Designing a nanobody against GldH

We start with a 119-residue nanobody modelled against GldH, a gliding motility-associated lipoprotein from Phaeodactylibacter. Every structure and binding outcome here is a computed prediction, not a measurement.

Target: MHFCFSWFRSGMLIVLLTTGLLSFSSCGPNYIFNTEKEIPETGWAYDEPVSFSFEVEDTTKIYNLWLEVGHTSSYSNQNLYTRIQTIFPDGNELSEVVSLELADKGGQWLGACSGQECALKVPLQTGTYFNQIGEYTLEMEQYTRRDSLKEVRNLRFMVEDTGIRR

Starting binder: QLQLVESGGGLVQPGGSLRLSCEASGFTLSGDTVYWYRQAPGKQRELVAFIDSYGFTDYADSVKGRFTISRDNAKNTVYLQMNSLRPEDTAIYYCAKEEGFIGNPEQYWGKGTPVTVSS

Numbering runs sequentially along each chain, not by an antibody scheme, and all mutations are in the binder. Its CDR3 loop lays Phe101, Ile102 and Pro105 against largely hydrophobic strand residues, while Gly103 and Asn104 hydrogen-bond to the target's Gln125, Tyr129 and Asn131. In CDR1, Thr33 bonds to target Glu96, and in CDR2, Tyr54 rests against target Tyr81, Val97 and Tyr143.

Suppose we introduce Asp52Ala/Tyr54Gly/Phe56Leu in CDR2. What happens to binding? It is predicted to increase greatly, and this becomes the running best. Leu56 takes over the packing against target Tyr81 and Tyr143. Ala52 also meets Tyr81, as do backbone hydrogen bonds from Gly54 and Leu56. Binder Thr33 and Phe50 now engage target Val97, and binder Tyr35 bonds to target Glu96. Smaller side chains may let the loop settle closer, though no one mutation can be credited.

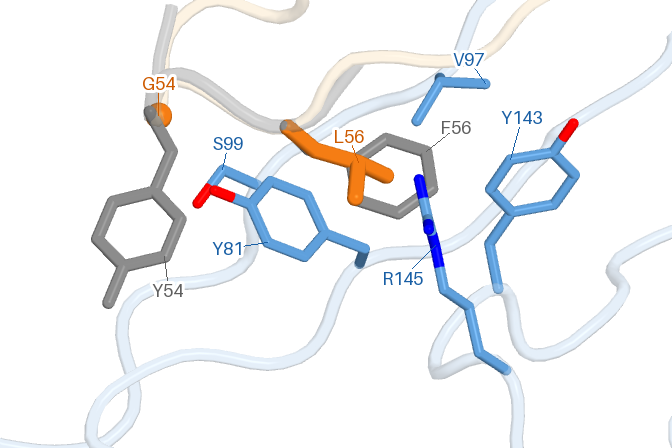
Tyr54Gly and Phe56Leu near target Tyr81, Val97 and Tyr143, with the old binder laid onto the new pose, old side chains gray, new ones orange and target residues blue. In every panel, a dashed line is a polar contact in that particular model; only those that persist from model to model count as bonds in the text.

How does Asp32Ser/Glu98Val affect recognition of the target? Predicted recognition improves, and both mutations carry forward. In CDR3, Glu98 sits near the like charge of target Glu96, whereas valine is neutral and leans on target Leu94. Position 32 in CDR1 makes no lasting contact either way, so relief of repulsion at 98 is a plausible, though unisolated, explanation.

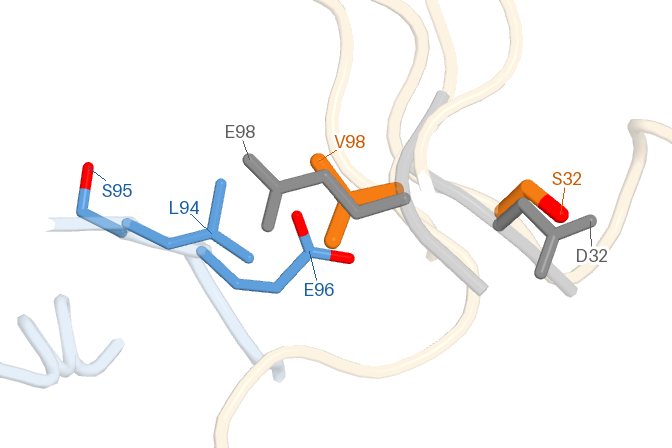
Glu98Val and Asp32Ser, with target Leu94, Ser95 and Glu96.

Is there any benefit from Val98Ser/Asn104His in CDR3? The prediction is neither benefit nor harm, so the running best stands. Serine gives up target Leu94, while histidine keeps the contacts with target Tyr129 and adds a hydrogen bond to target Asn131. The changes may offset each other, or both may matter little.

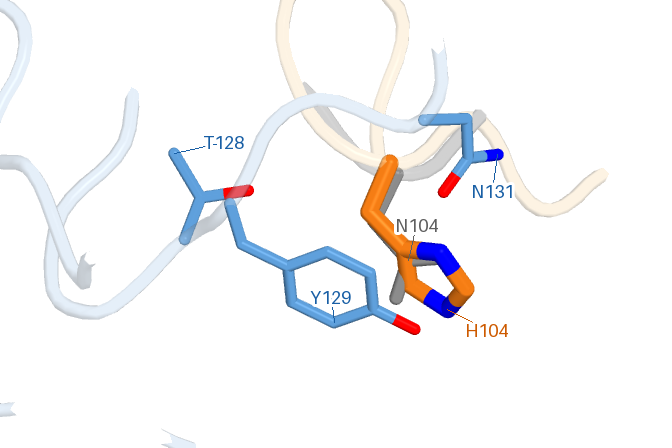
Asn104His beside target Thr128, Tyr129 and Asn131.

Does Val98Pro undermine what the running best does well? Yes, severely, in the model. Proline loses target Leu94 and only grazes target Glu96, and binder Gln107 also leaves Leu94. Since the serine design tolerates losing valine's packing, the likelier trouble is proline's constrained backbone at the base of CDR3.

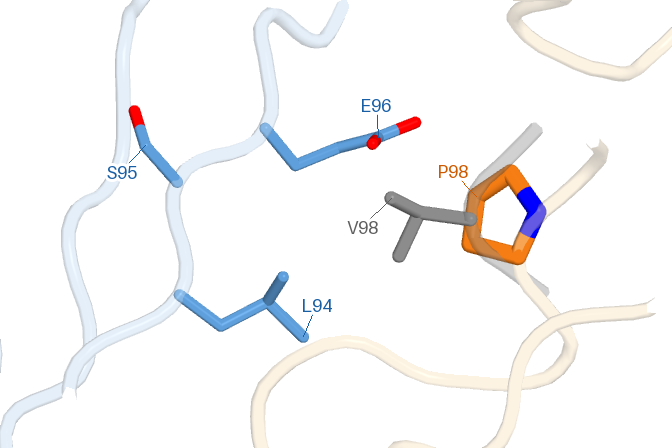
Val98Pro near target Leu94, Ser95 and Glu96.

Before Gly103Asp goes on an order sheet, does it hurt binding? Yes, predicted binding suffers badly. Glycine's backbone bonds to target Gln125 and Thr128, which aspartate merely brushes. Binder Ile102 also loses target Leu138, and binder Asn104 loses its backbone pairing with target Tyr129. A charge without good partners probably fits this partly hydrophobic spot poorly.

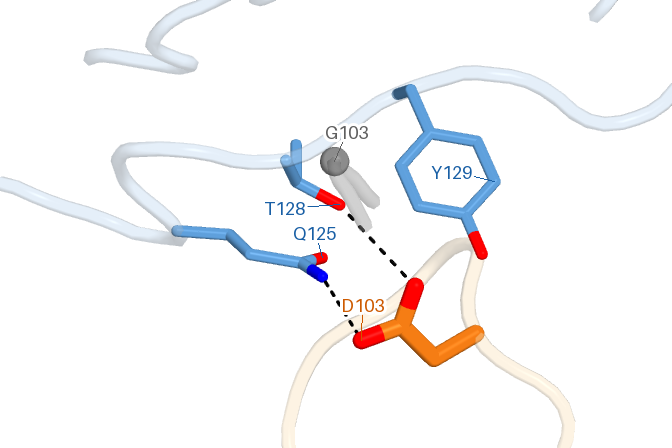
Gly103Asp near target Gln125, Thr128 and Tyr129, with the old binder laid onto the new pose.

Does Thr33Leu/Phe101Leu make the binder less effective? Yes, it is predicted to be far less effective. The mutations remove a hydroxyl that bonds to target Val97's backbone and a ring that covers target Ile84, Leu94, Glu96 and Val98. No reliable pose emerges, so we cannot tell which loss matters more.

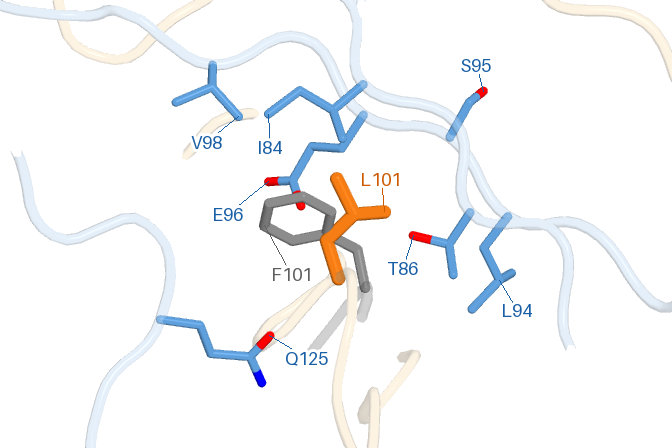
Phe101Leu with target Ile84, Thr86, Leu94, Glu96 and Val98.

What happens if we bring in Tyr35Phe/Gly54Arg? Computed binding drops sharply. Phenylalanine lacks the hydroxyl that bonds to target Glu96. Arginine forms a salt bridge with target Glu101 and lies against target Asn79, Tyr81 and Ser99, but glycine's backbone bond to Tyr81 is gone. The new contacts apparently cannot repay the losses.

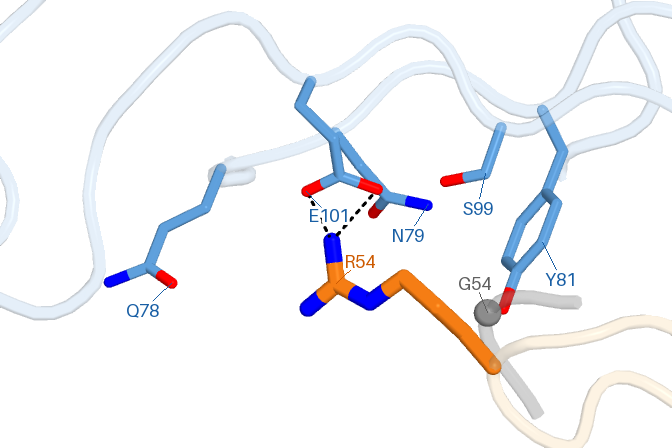
Gly54Arg among target Asn79, Tyr81, Ser99 and Glu101.

What does Thr33Pro/Gly54Asp do to recognition? Modelled recognition suffers greatly. Proline touches target Glu96 but cannot make threonine's bond to the target backbone at Val97. Aspartate bonds to target Tyr81 and Ser99, yet binder Leu56 loses its own bond to Tyr81, and binder Tyr35 its bond to Glu96. Either mutation could be disturbing this network.

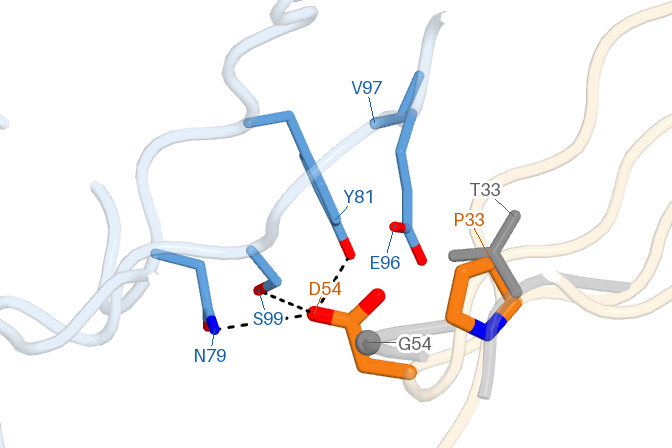
Gly54Asp and Thr33Pro with target Tyr81, Glu96, Val97 and Ser99.

Do we gain anything from Leu56Tyr/Phe101Leu/Asn104Lys? No, the set is a large predicted liability. It replaces the leucine on target Tyr81 and Tyr143, the ring on the target's strands and the asparagine bonded to target Tyr129. The binder cannot be placed with confidence, as in the earlier design containing Phe101Leu, which casts suspicion on that mutation without isolating it.

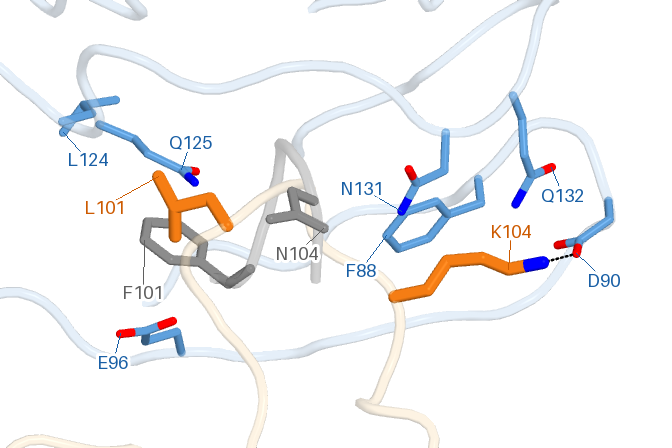
Phe101Leu and Asn104Lys with target Phe88, Glu96, Gln125 and Asn131.

Does Gly103Thr undercut the running best? No, it is predicted to build on it, and this design becomes the running best. Where glycine offers only backbone bonds, threonine fits against target Leu65, Thr128 and Phe130 and hydrogen-bonds to target Gln125, Thr128 and the backbone of Tyr129. Its own backbone pairs with target Asn131, although binder Asn104 loses its backbone pairing with Tyr129. A methyl and a hydroxyl seem well matched to a site that is part greasy, part polar.

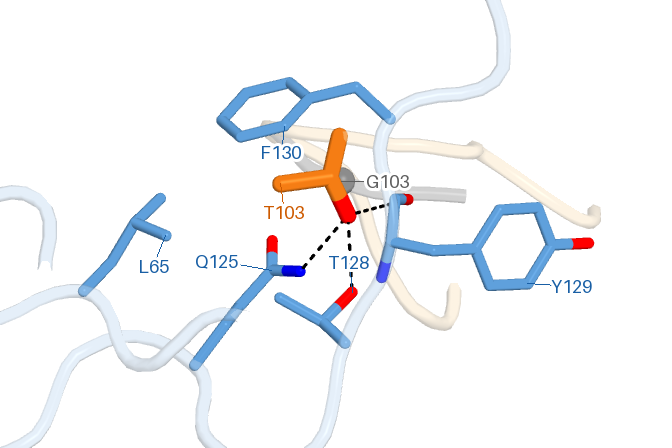
Gly103Thr among target Leu65, Gln125, Thr128, Tyr129 and Phe130.

Would ordering Thr103Leu cost us binding? Yes, a great deal, by prediction. Leucine reaches further, to target Phe88 and Tyr136, but cannot make threonine's side-chain hydrogen bonds. Binder Phe101 meanwhile loses its hold on target Ile84, Thr86 and Gln125, suggesting that the added bulk shifts the loop.

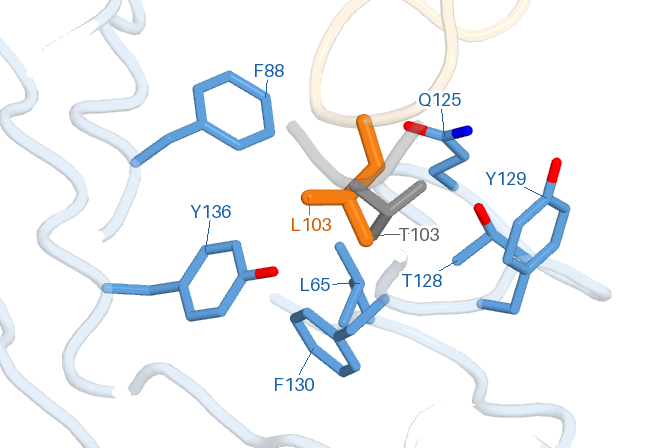
Thr103Leu among target Leu65, Phe88, Thr128, Phe130 and Tyr136.

Is the binder less effective with Phe50Tyr/Ser53Tyr/Leu56Tyr in CDR2? Yes, much less so in the model. Tyr53 reaches target Val98, but Tyr50 largely loses phenylalanine's packing on target Val97 and Tyr143. Tyr56 still covers target Tyr81, without leucine's backbone bond. Binder Thr33 and Asp58 also lose their respective bonds to Val97 and Tyr143, so the larger side chains may together crowd this surface.

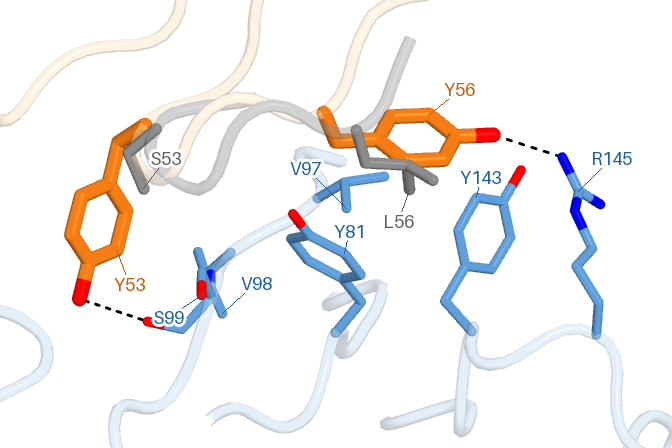
Leu56Tyr and Ser53Tyr with target Tyr81, Val97, Val98 and Tyr143.

Suppose we make Thr33Tyr/Ala52Arg/Asn104Asp. Where does binding go? It is predicted to fall steeply. Large residues replace the threonine bonded to target Val97 and the alanine beside target Tyr81, while an acid replaces the amide at target Tyr129 and Asn131. The resulting pose is too uncertain for contacts to explain the fall.

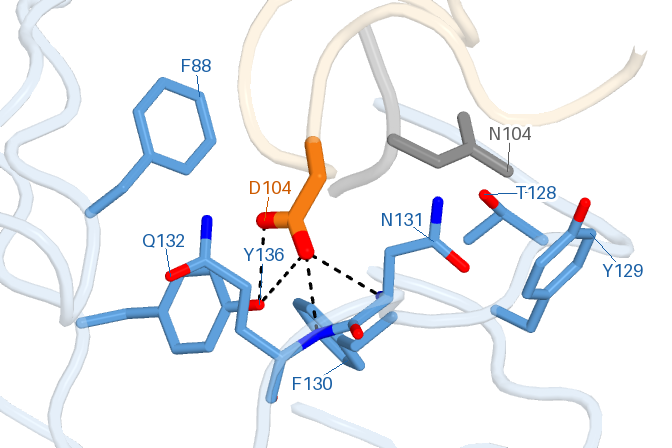
Asn104Asp near target Phe88, Tyr129, Phe130 and Asn131.

How does recognition respond to Ser53Asp/Gly55Leu/Val98Ile? It is predicted to suffer. The old residues only skim the target, whereas Asp53 meets target Ser99, Leu55's backbone bonds to target Tyr81, and Ile98 rests on target Leu94. These added contacts do not explain the decline.

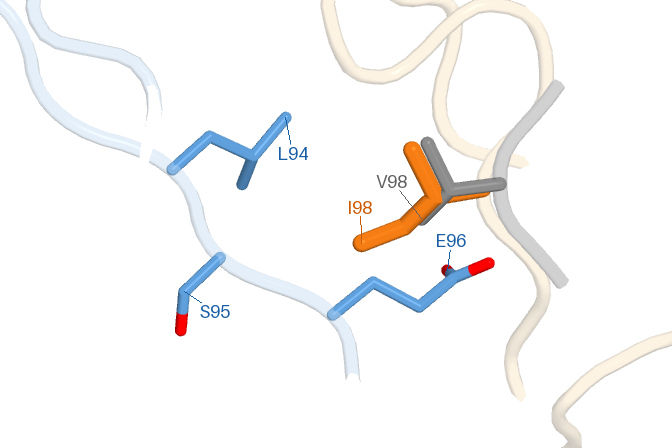
Val98Ile beside target Leu94, Ser95 and Glu96.

Does Gly54Gln/Phe101His erode the strengths of the running best? Yes, the computed loss is large. Glutamine trades glycine's backbone bond to target Tyr81 for contact with target Ser99. Histidine keeps the backbone bonds to target Thr86 and Gln125 but leaves target Ile84 and Val98, perhaps because its ring is too polar for them. Either change could be responsible.

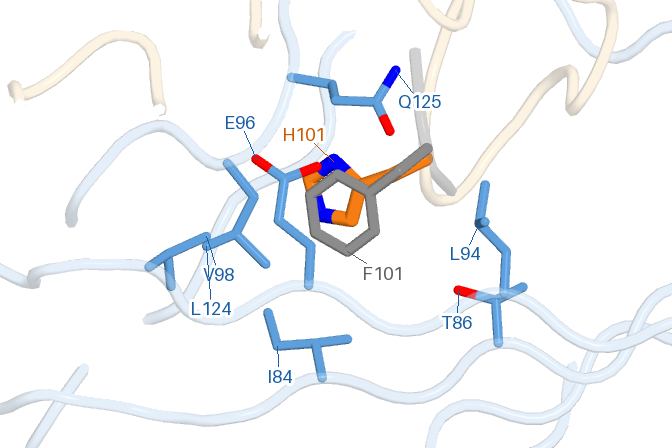
Phe101His with target Ile84, Thr86, Glu96, Val98 and Gln125.

The best design overall carries Asp32Ser/Asp52Ala/Tyr54Gly/Phe56Leu/Glu98Val/Gly103Thr. It is predicted to bind far better than the start, with a confidently modelled interface.

Final binder: QLQLVESGGGLVQPGGSLRLSCEASGFTLSGSTVYWYRQAPGKQRELVAFIASGGLTDYADSVKGRFTISRDNAKNTVYLQMNSLRPEDTAIYYCAKVEGFITNPEQYWGKGTPVTVSS

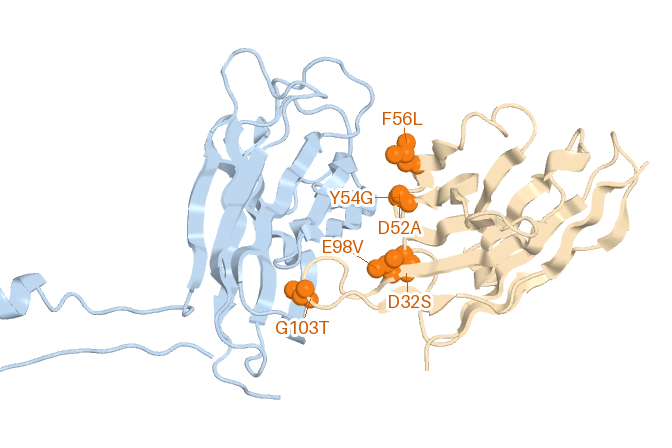
The whole final complex, with the target pale blue, the binder pale orange and side chains that differ from the start as orange spheres.

So what does this target want? In CDR3, the predictions favor hydrophobic Phe101, Ile102 and Pro105 against the target's strands, with Thr103 and Asn104 bonding along the target stretch from Gln125 to Asn131. Binder position 103 gives the cleanest lesson: small, hydroxyl-bearing threonine beats glycine, while charged aspartate and bulky leucine fare much worse. At binder position 98, near target Leu94 and Glu96, they favor an uncharged residue such as valine, but not proline.

Elsewhere the evidence comes from combined mutations and is less certain. The predictions favor a compact CDR2, with Ala52, Gly54 and Leu56 around target Tyr81, and Phe50 and Asp58 at target Tyr143. In CDR1, they favor keeping the hydroxyls of Thr33 and Tyr35 for target Val97 and Glu96. They disfavor designs that replace binder Phe101, load CDR2 with large side chains or give up established hydrogen bonds for extra contact.